# Mutations in a minibinder against an Lrp/AsnC ligand binding domain

The target was an Lrp/AsnC ligand binding domain-containing protein from Actinomycetota.

Target sequence: MASESRSQHNFDYNACSDGDRRGGRPVAVSAYILIQATVSAANVASDIRTLDGVESADDVSGPYDVIVRATAPDMDGLGQLVVARIQSVEGVTRTLTCPVVEL

Starting minibinder: SKLNIYAIGISEDDGKLVLGPPGLLDASEEEREEYKNEVLDTLKNKYGIPDEILELVEELFDAVANEESEEEIMKIQFKIIEKLREFKAN

Structure prediction before any mutation:
Amino acid sequence: MASESRSQHNFDYNACSDGDRRGGRPVAVSAYILIQATVSAANVASDIRTLDGVESADDVSGPYDVIVRATAPDMDGLGQLVVARIQSVEGVTRTLTCPVVEL
Amino acid sequence: SKLNIYAIGISEDDGKLVLGPPGLLDASEEEREEYKNEVLDTLKNKYGIPDEILELVEELFDAVANEESEEEIMKIQFKIIEKLREFKAN
């Protein structure tokens, strides 16, 4: 296995499947991501806004400190955005991802 | 109209389902139950969602209300999404 990389591997295989374009567009997934942050972390929303896939990040009051709106090309992409990028922003202590799906 | 993102719910603008946390933090167990039943009823009667998926949505409501871990909640969310996509593809 080649590692994790690639495609046939890890594929950012993607474009390779072009045989059917009709409803063939990838089904992007949108989510709200609710952020709890330490009280001393002043830049959480602005740092999150710099991440690819983040459409907005706004400070709010209530049980969460920042509400993020994001879109990813698929569920794996959403998970990576949350776990690898958003959760790594300094000051973020908890996240809760709220996917939005079309009925 | 704006979606209240504090709750698992259905956006009336687009017919979208948000698989999120419990809605009203101060809501009583009775209020949460009524809201859950309203969402399940809408999914079933307006959108034709099959019982298998409705059971997962109910499980999601319970997991959020019981404050289960983020990992457990995500497992349920991903399963709902997978099943919804299978349902719509058929």
């Amino acid at each position: 296995m080649a590692s994790e990389s690639r495609s046939q591997h890890n594929f950012d295989y993607n474009a390779c499947s072009d045989g059917d374009r009709r409803g063939g567009r990838p089904v992007a997934v949108s989510a709200y991501i609710l952020i709890q942050a330490t009280v001393s972390a002043a830049n959480v929303a602005s740092d999150i806004r710099t991440l690819d896939g983040v459409e907005s990040a706004d400070d709010v009051s209530g049980p969460y400190d920042v509400i993020v709106r994001a879109t990813a090309p698929d569920m794996d992409g959403l998970g990576q955005l949350v776990v690898a990028r958003i959760q790594s922003v300094e000051g973020v202590t908890r996240t809760l991802t709220c996917p939005v799906v079309e009925l | 109209s704006k979606l209240n993102i504090y709750a698992i719910g259905i956006s009336e603008d687009d017919g979208k389902l948000v698989l999120g946390p419990p809605g009203l933090l101060d809501a009583s167990e009775e209020e949460r139950e009524e809201y859950k039943n309203e969402v399940l009823d809408t999914l079933k009667n307006k959108y034709g969602i099959p019982d298998e998926i409705l059971e997962l949505v109910e499980e999601l409501f319970d997991a959020v209300a019981n404050e289960e871990s983020e990992e457990e909640i995500m497992k349920i969310q991903f399963k709902i999404i997978e099943k919804l996509r299978e349902f719509k593809a058929n």

All structures and binding effects described here were predicted by computation, and none was measured experimentally.

(1) V18L lengthened a side chain on the binder's strand that rested against target V100. The mutation was predicted to leave binding about the same, and the starting design remained the incumbent. In a shifted pose, leucine also reached target Y32, while binder E70 gained a hydrogen bond to target T97, without evident benefit.

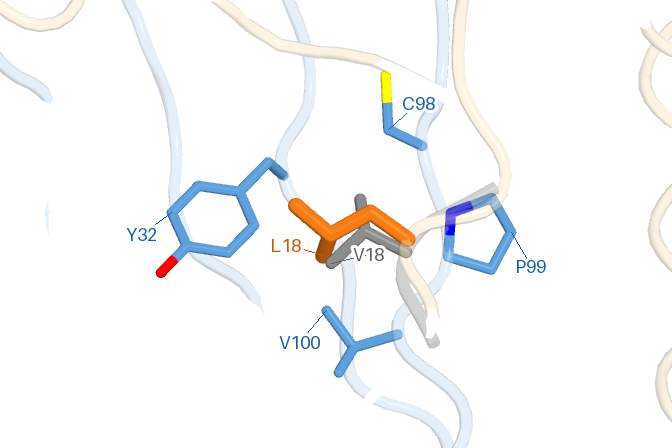
V18L near target Y32 and V100, with the old side chain in gray, the new one in orange and target residues in blue. Dashes in these pictures mark polar contacts in a single prediction; the text goes by what most predictions agree on, which may be fewer bonds.

(2) V18Y put an aromatic ring at the same position beside target V100. Predicted binding again changed little, so the incumbent stood. Tyrosine touched target Y32 and V100, and binder Y6 met target I67, but binder L25 left target P63. Position 18 seemed to accept larger side chains without rewarding them.

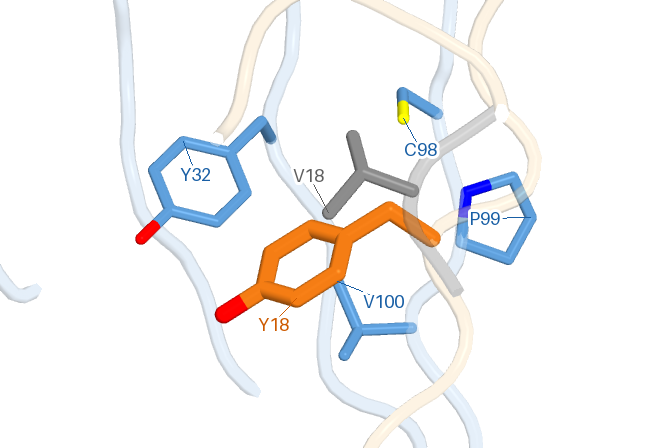
V18Y with target Y32, C98, P99 and V100.

(3) R85E reversed the charge of a binder helix residue that lay against target V27 and hydrogen-bonded to its backbone. The complex was predicted to be about as stable as before, and the mutation was not kept. Glutamate made no lasting target contact, while binder K16 gained a salt bridge to target E102 and binder E70 a hydrogen bond to target T97. The arginine's contacts were apparently dispensable or compensated.

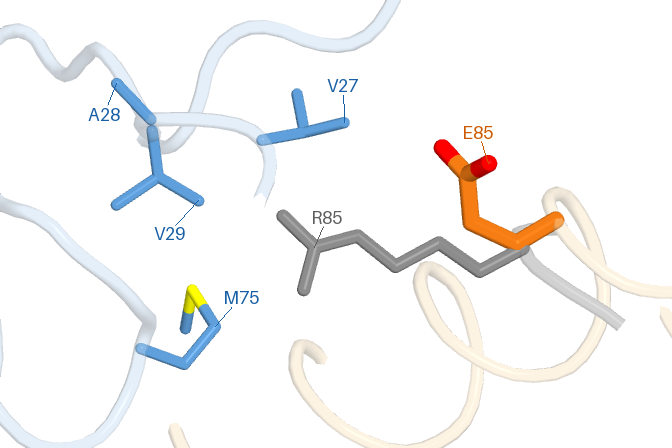
R85E with target V27, A28, V29 and M75.

(4) K16T shortened and neutralized a binder strand residue lying against target V100 and E102. No appreciable change in binding was predicted, and the incumbent stayed. Threonine kept both contacts, although binder V18 lost target V100. A positive charge therefore seemed unnecessary here in the starting design.

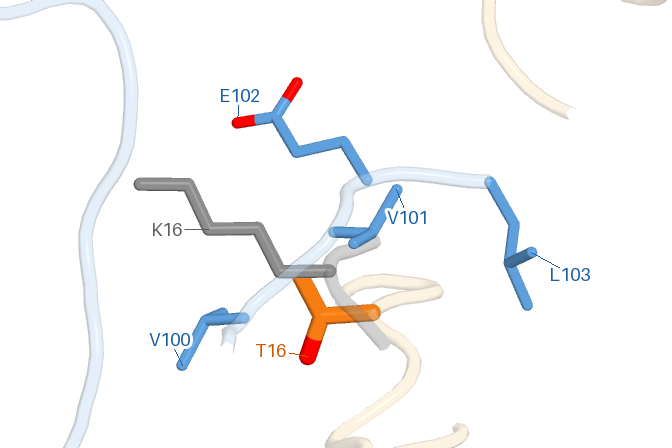
K16T beside target V100 through L103.

(5) L84Q introduced a polar group where the binder's helix touched target V101 and L103. It was predicted neither to strengthen nor to weaken binding and was set aside. Glutamine retained target V101 and traded the L103 contact for a hydrogen bond to the target's E102 backbone, possibly an even exchange.

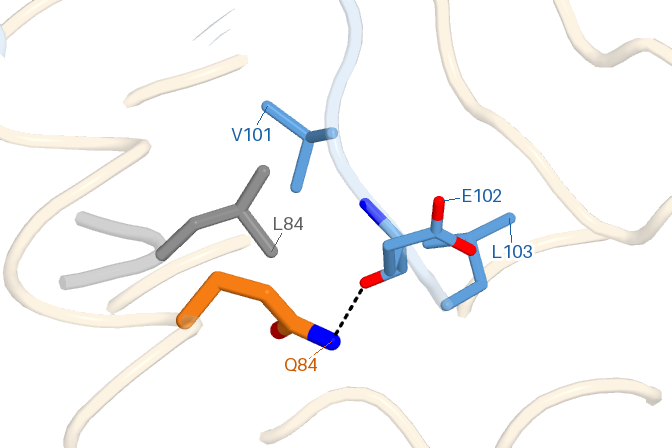
L84Q with target V101, E102 and L103.

(6) I10A trimmed a binder loop residue that grazed target L103, and F78Y added a hydroxyl to a ring resting on target M75. Together they were predicted to stabilize the complex, and this design became the incumbent. Alanine made no persistent target contact, and tyrosine stayed on M75. Binder E70 gained a hydrogen bond to target T97, while binder P21 lost target C98. That bond had also appeared in neutral designs, so the contacts did not explain the gain, and neither mutation could be credited alone.

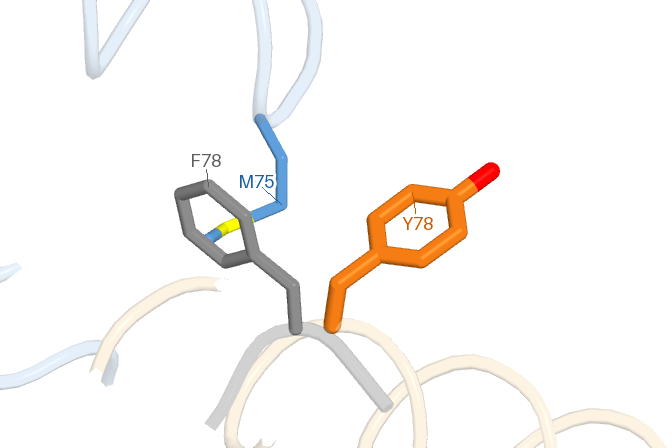
F78Y beside target M75.

(7) A7F enlarged a binder loop residue with no regular target contact, while R85L removed the arginine lying against target V27. The pair was predicted to strengthen binding and was carried forward in the new incumbent. Phenylalanine settled against target Y32, L34, I67 and C98, whereas leucine stayed clear of the target. Covering this hydrophobic patch was a plausible source of the gain, although A7F was never tested alone.

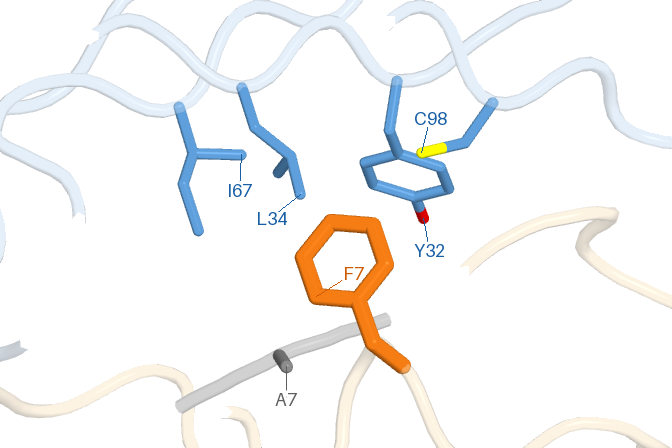
A7F with target Y32, L34, I67 and C98, with the old binder superimposed on the new pose.

(8) I81V removed a methyl group from a binder helix residue touching target M75 and V101. It was predicted to destabilize the complex and was rejected. Valine kept both partners, but despite some new packing nearby, binder F7 lost target Y32 and binder E70 lost hydrogen bonds to target Q87 and the T97 backbone. The smaller side chain may have altered how the helix sat.

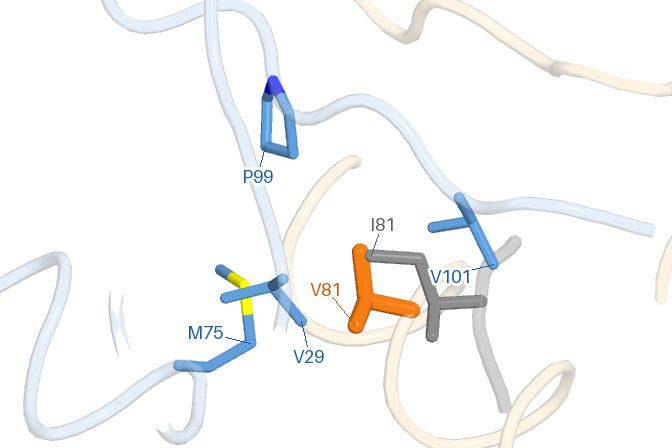
I81V among target V29, M75, P99 and V101.

(9) L17M changed a binder strand residue that paired with the backbone of target V101 and touched the V101 and L103 side chains. The accompanying E71L altered a helix position with no sustained target contact. Binding was predicted to weaken, and the incumbent was retained. Methionine preserved the backbone bond and the L103 contact but lost the packing against V101, while binder L71 remained out of contact. Leucine's branched shape may have fitted better, though E71L could also have contributed.

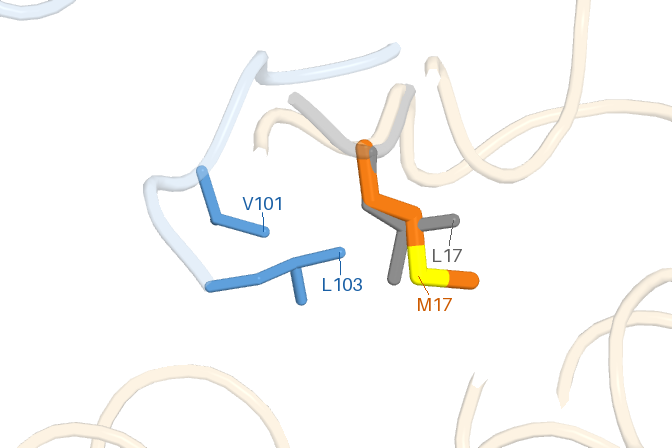
L17M with target V101 and L103.

(10) K16E reversed the charge of the binder lysine, which now touched target V100 and formed a salt bridge with target E102. L17F replaced the neighboring leucine that lay against target V101 and L103. The design was predicted to weaken binding greatly and was discarded. Glutamate placed a like charge near E102, phenylalanine lost side-chain contact with V101, and binder K88 left target L103. Repulsion and poor fit were both plausible causes, but could not be separated.

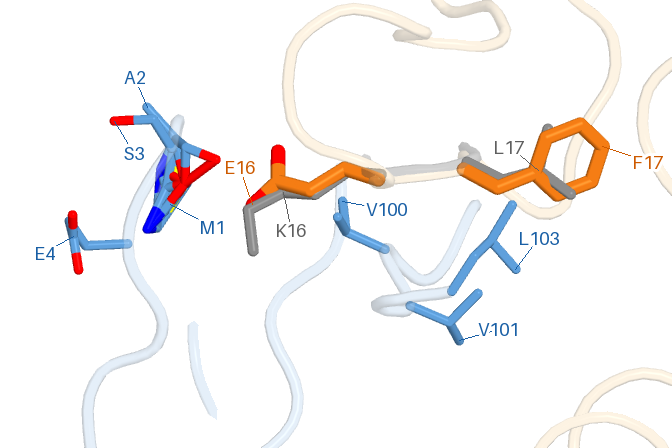
K16E and L17F with target V100, V101, L103 and M1 through E4.

(11) L3Y substituted a binder loop residue nestled against target V60 and I67. A large destabilization of the complex was predicted, leaving the incumbent in place. Tyrosine lost both partners and only brushed target S61, and binder F7 lost target Y32. The bulkier, more polar ring probably could not occupy the leucine's site.

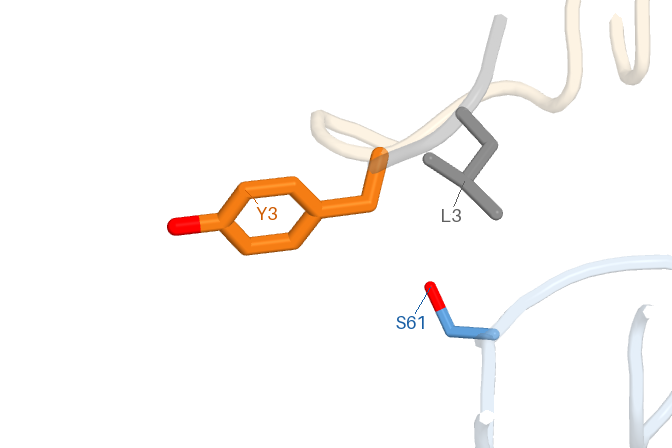
L3Y near target S61, with the old binder superimposed on the new pose.

(12) E70M removed the binder carboxylate that hydrogen-bonded to target Q87, T95 and T97, including the T97 backbone. It was predicted to weaken binding severely and was not adopted. The binder could no longer be placed reliably, so its new contacts were unknown. Methionine is a poor hydrogen-bond partner, which suggested that this polar network helped anchor the helix.

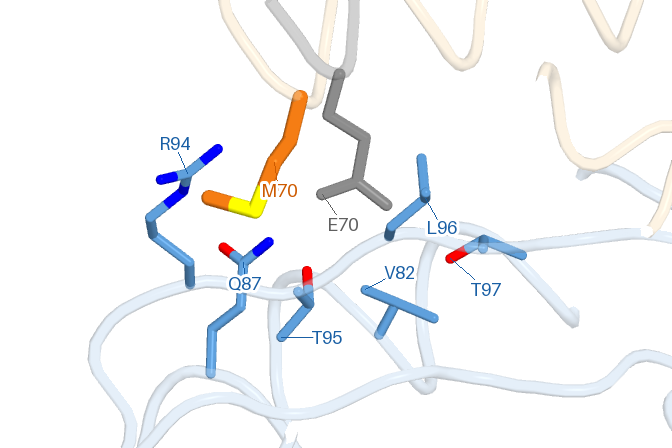
E70M with target V82, Q87 and R94 through T97.

(13) G15R added a long side chain where the binder's backbone bonded to that of target L103. V64E put a charge on a binder helix residue that only skimmed target L96. The combination was predicted to destabilize the complex markedly, and the incumbent held. Arginine added contacts with L103, but glutamate had no steady partner and the pose shifted. Binder F7 lost target Y32, and binder E70 lost hydrogen bonds to target Q87 and T95. Either the loss of glycine's flexibility or a charge near hydrophobic L96 might have been responsible.

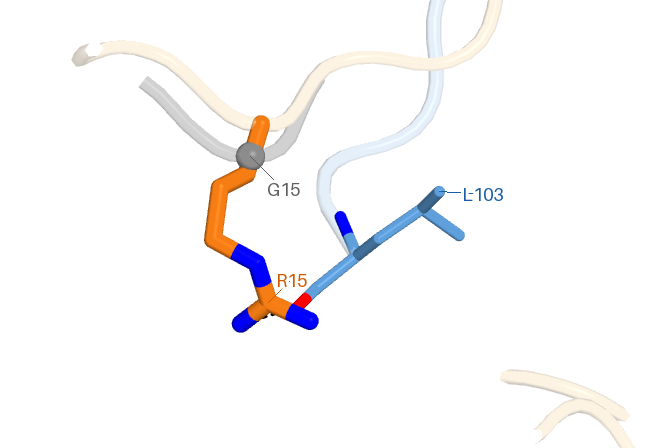
G15R beside target L103.

(14) E70K reversed the charge of the binder residue bonded to target Q87, T95 and T97, and L84F enlarged the leucine touching target V101. This design was predicted to weaken binding sharply and was dropped. Lysine bonded only to the target's T95 backbone. Phenylalanine reached target V101 and L103, but binder I81 lost V101 and binder I73 lost target L96. In view of E70M, the disrupted polar network was the likelier cause, though L84F may have shared in it.

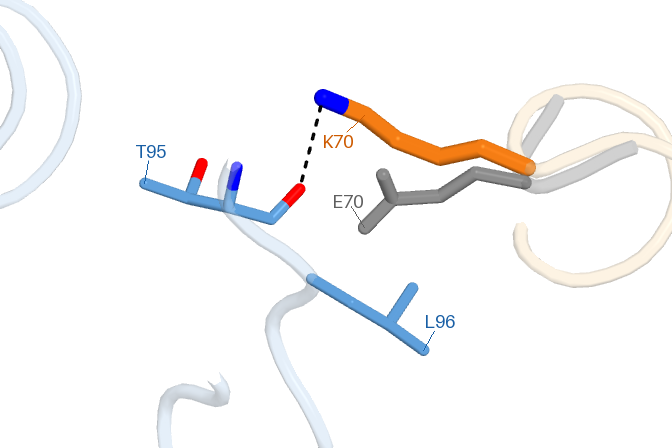
E70K with target T95 and L96, with the old binder superimposed on the new pose.

(15) L19I moved the side-chain branch of a binder loop residue that touched target V101 and bonded to the backbone of target P99. The mutation was predicted to destabilize the complex greatly, so the incumbent remained. No dependable binding arrangement emerged. Branching closer to the main chain may have obstructed the backbone pairing.

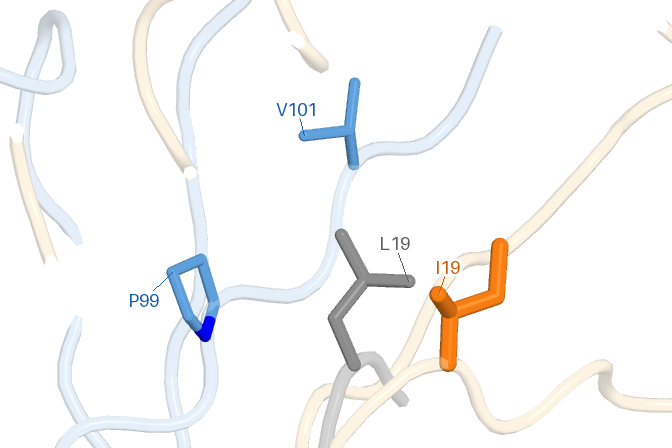
L19I with target P99 and V101.

(16) M74G removed a binder helix side chain with no consistent target contact, and I81Y placed a ring where isoleucine met target M75 and V101. Much weaker binding was predicted, and neither mutation was kept. The binder's position became too uncertain to assign contacts. Glycine could have loosened the helix, or tyrosine could have crowded the interface.

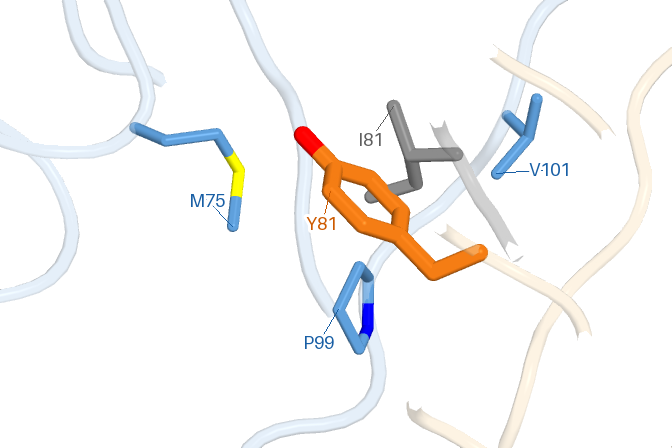
I81Y with target M75, P99 and V101.

(17) Y47I replaced a binder helix residue resting on target L103, and L84W enlarged the leucine against target V101. The two were predicted to destabilize the complex substantially, and the incumbent was unchanged. The modelled placement was again unreliable. Lost cover for L103 and excess bulk near V101 were both possible explanations.

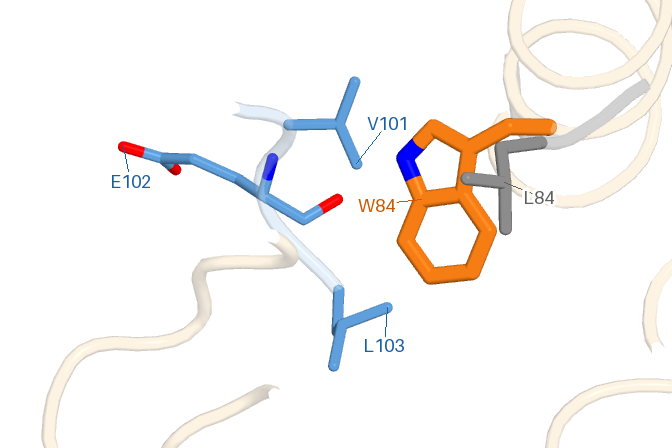
L84W with target V101, E102 and L103, with the variant superimposed on the earlier design's pose.

(18) V64I added a methyl group to the binder residue that just skimmed target L96. It was predicted to strengthen binding, and the design became the incumbent. Isoleucine made fuller contact with L96, probably closing a small hydrophobic gap.

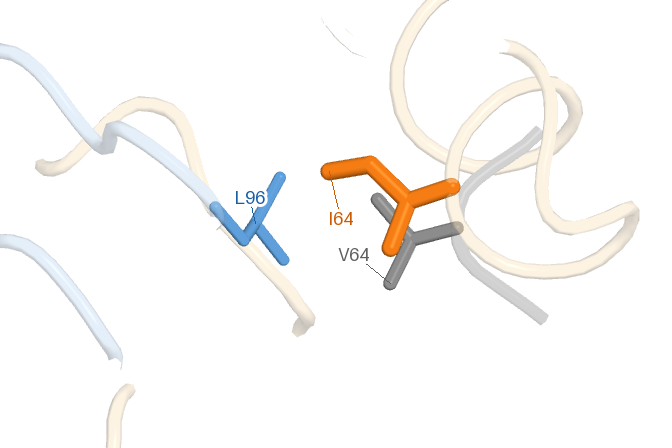
V64I beside target L96.

The best design thus carried A7F, I10A, V64I, F78Y and R85L. It was predicted to bind far more strongly than the starting design, with a confidently modelled interface.

Final minibinder: SKLNIYFIGASEDDGKLVLGPPGLLDASEEEREEYKNEVLDTLKNKYGIPDEILELVEELFDAIANEESEEEIMKIQYKIIEKLLEFKAN

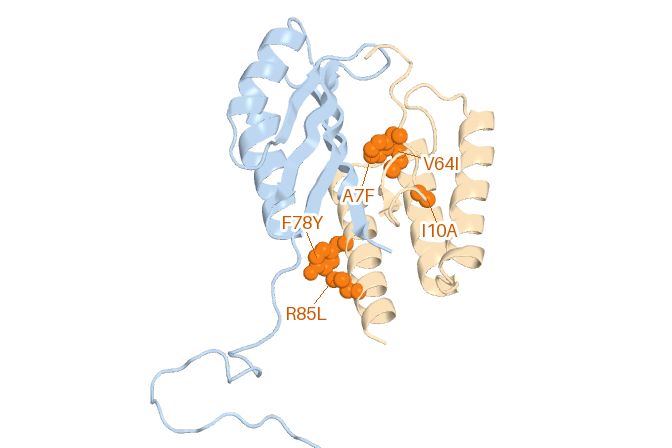
The final complex, with the target in pale blue, the binder in pale orange and side chains that differ from the start as orange spheres.

Overall, the predictions favored a binder that paired its backbone with target P99, V101 and L103 through G15, L17 and L19, and surrounded that segment with closely fitting side chains. These included binder L17, L19 and I81 against target V101, and binder L43 and Y47 against target L103. Binder I64 suited target L96, and the designs with a ring at binder position 7 could reach the hydrophobic patch around target Y32. The clearest polar preference was for binder E70, facing target Q87, T95 and T97. Binder positions 18 and 85 were permissive, and threonine at 16 and glutamine at 84 were tolerated in the starting design.

The predictions argued against replacing binder E70, branching near the backbone at position 19, shrinking I81 or putting tyrosine in place of L3. Less certainly, because the mutations came in pairs, they disfavored a negative charge facing target E102 or L96, replacement of binder G15, L17 or Y47, glycine at binder position 74, and large rings at binder positions 81 and 84.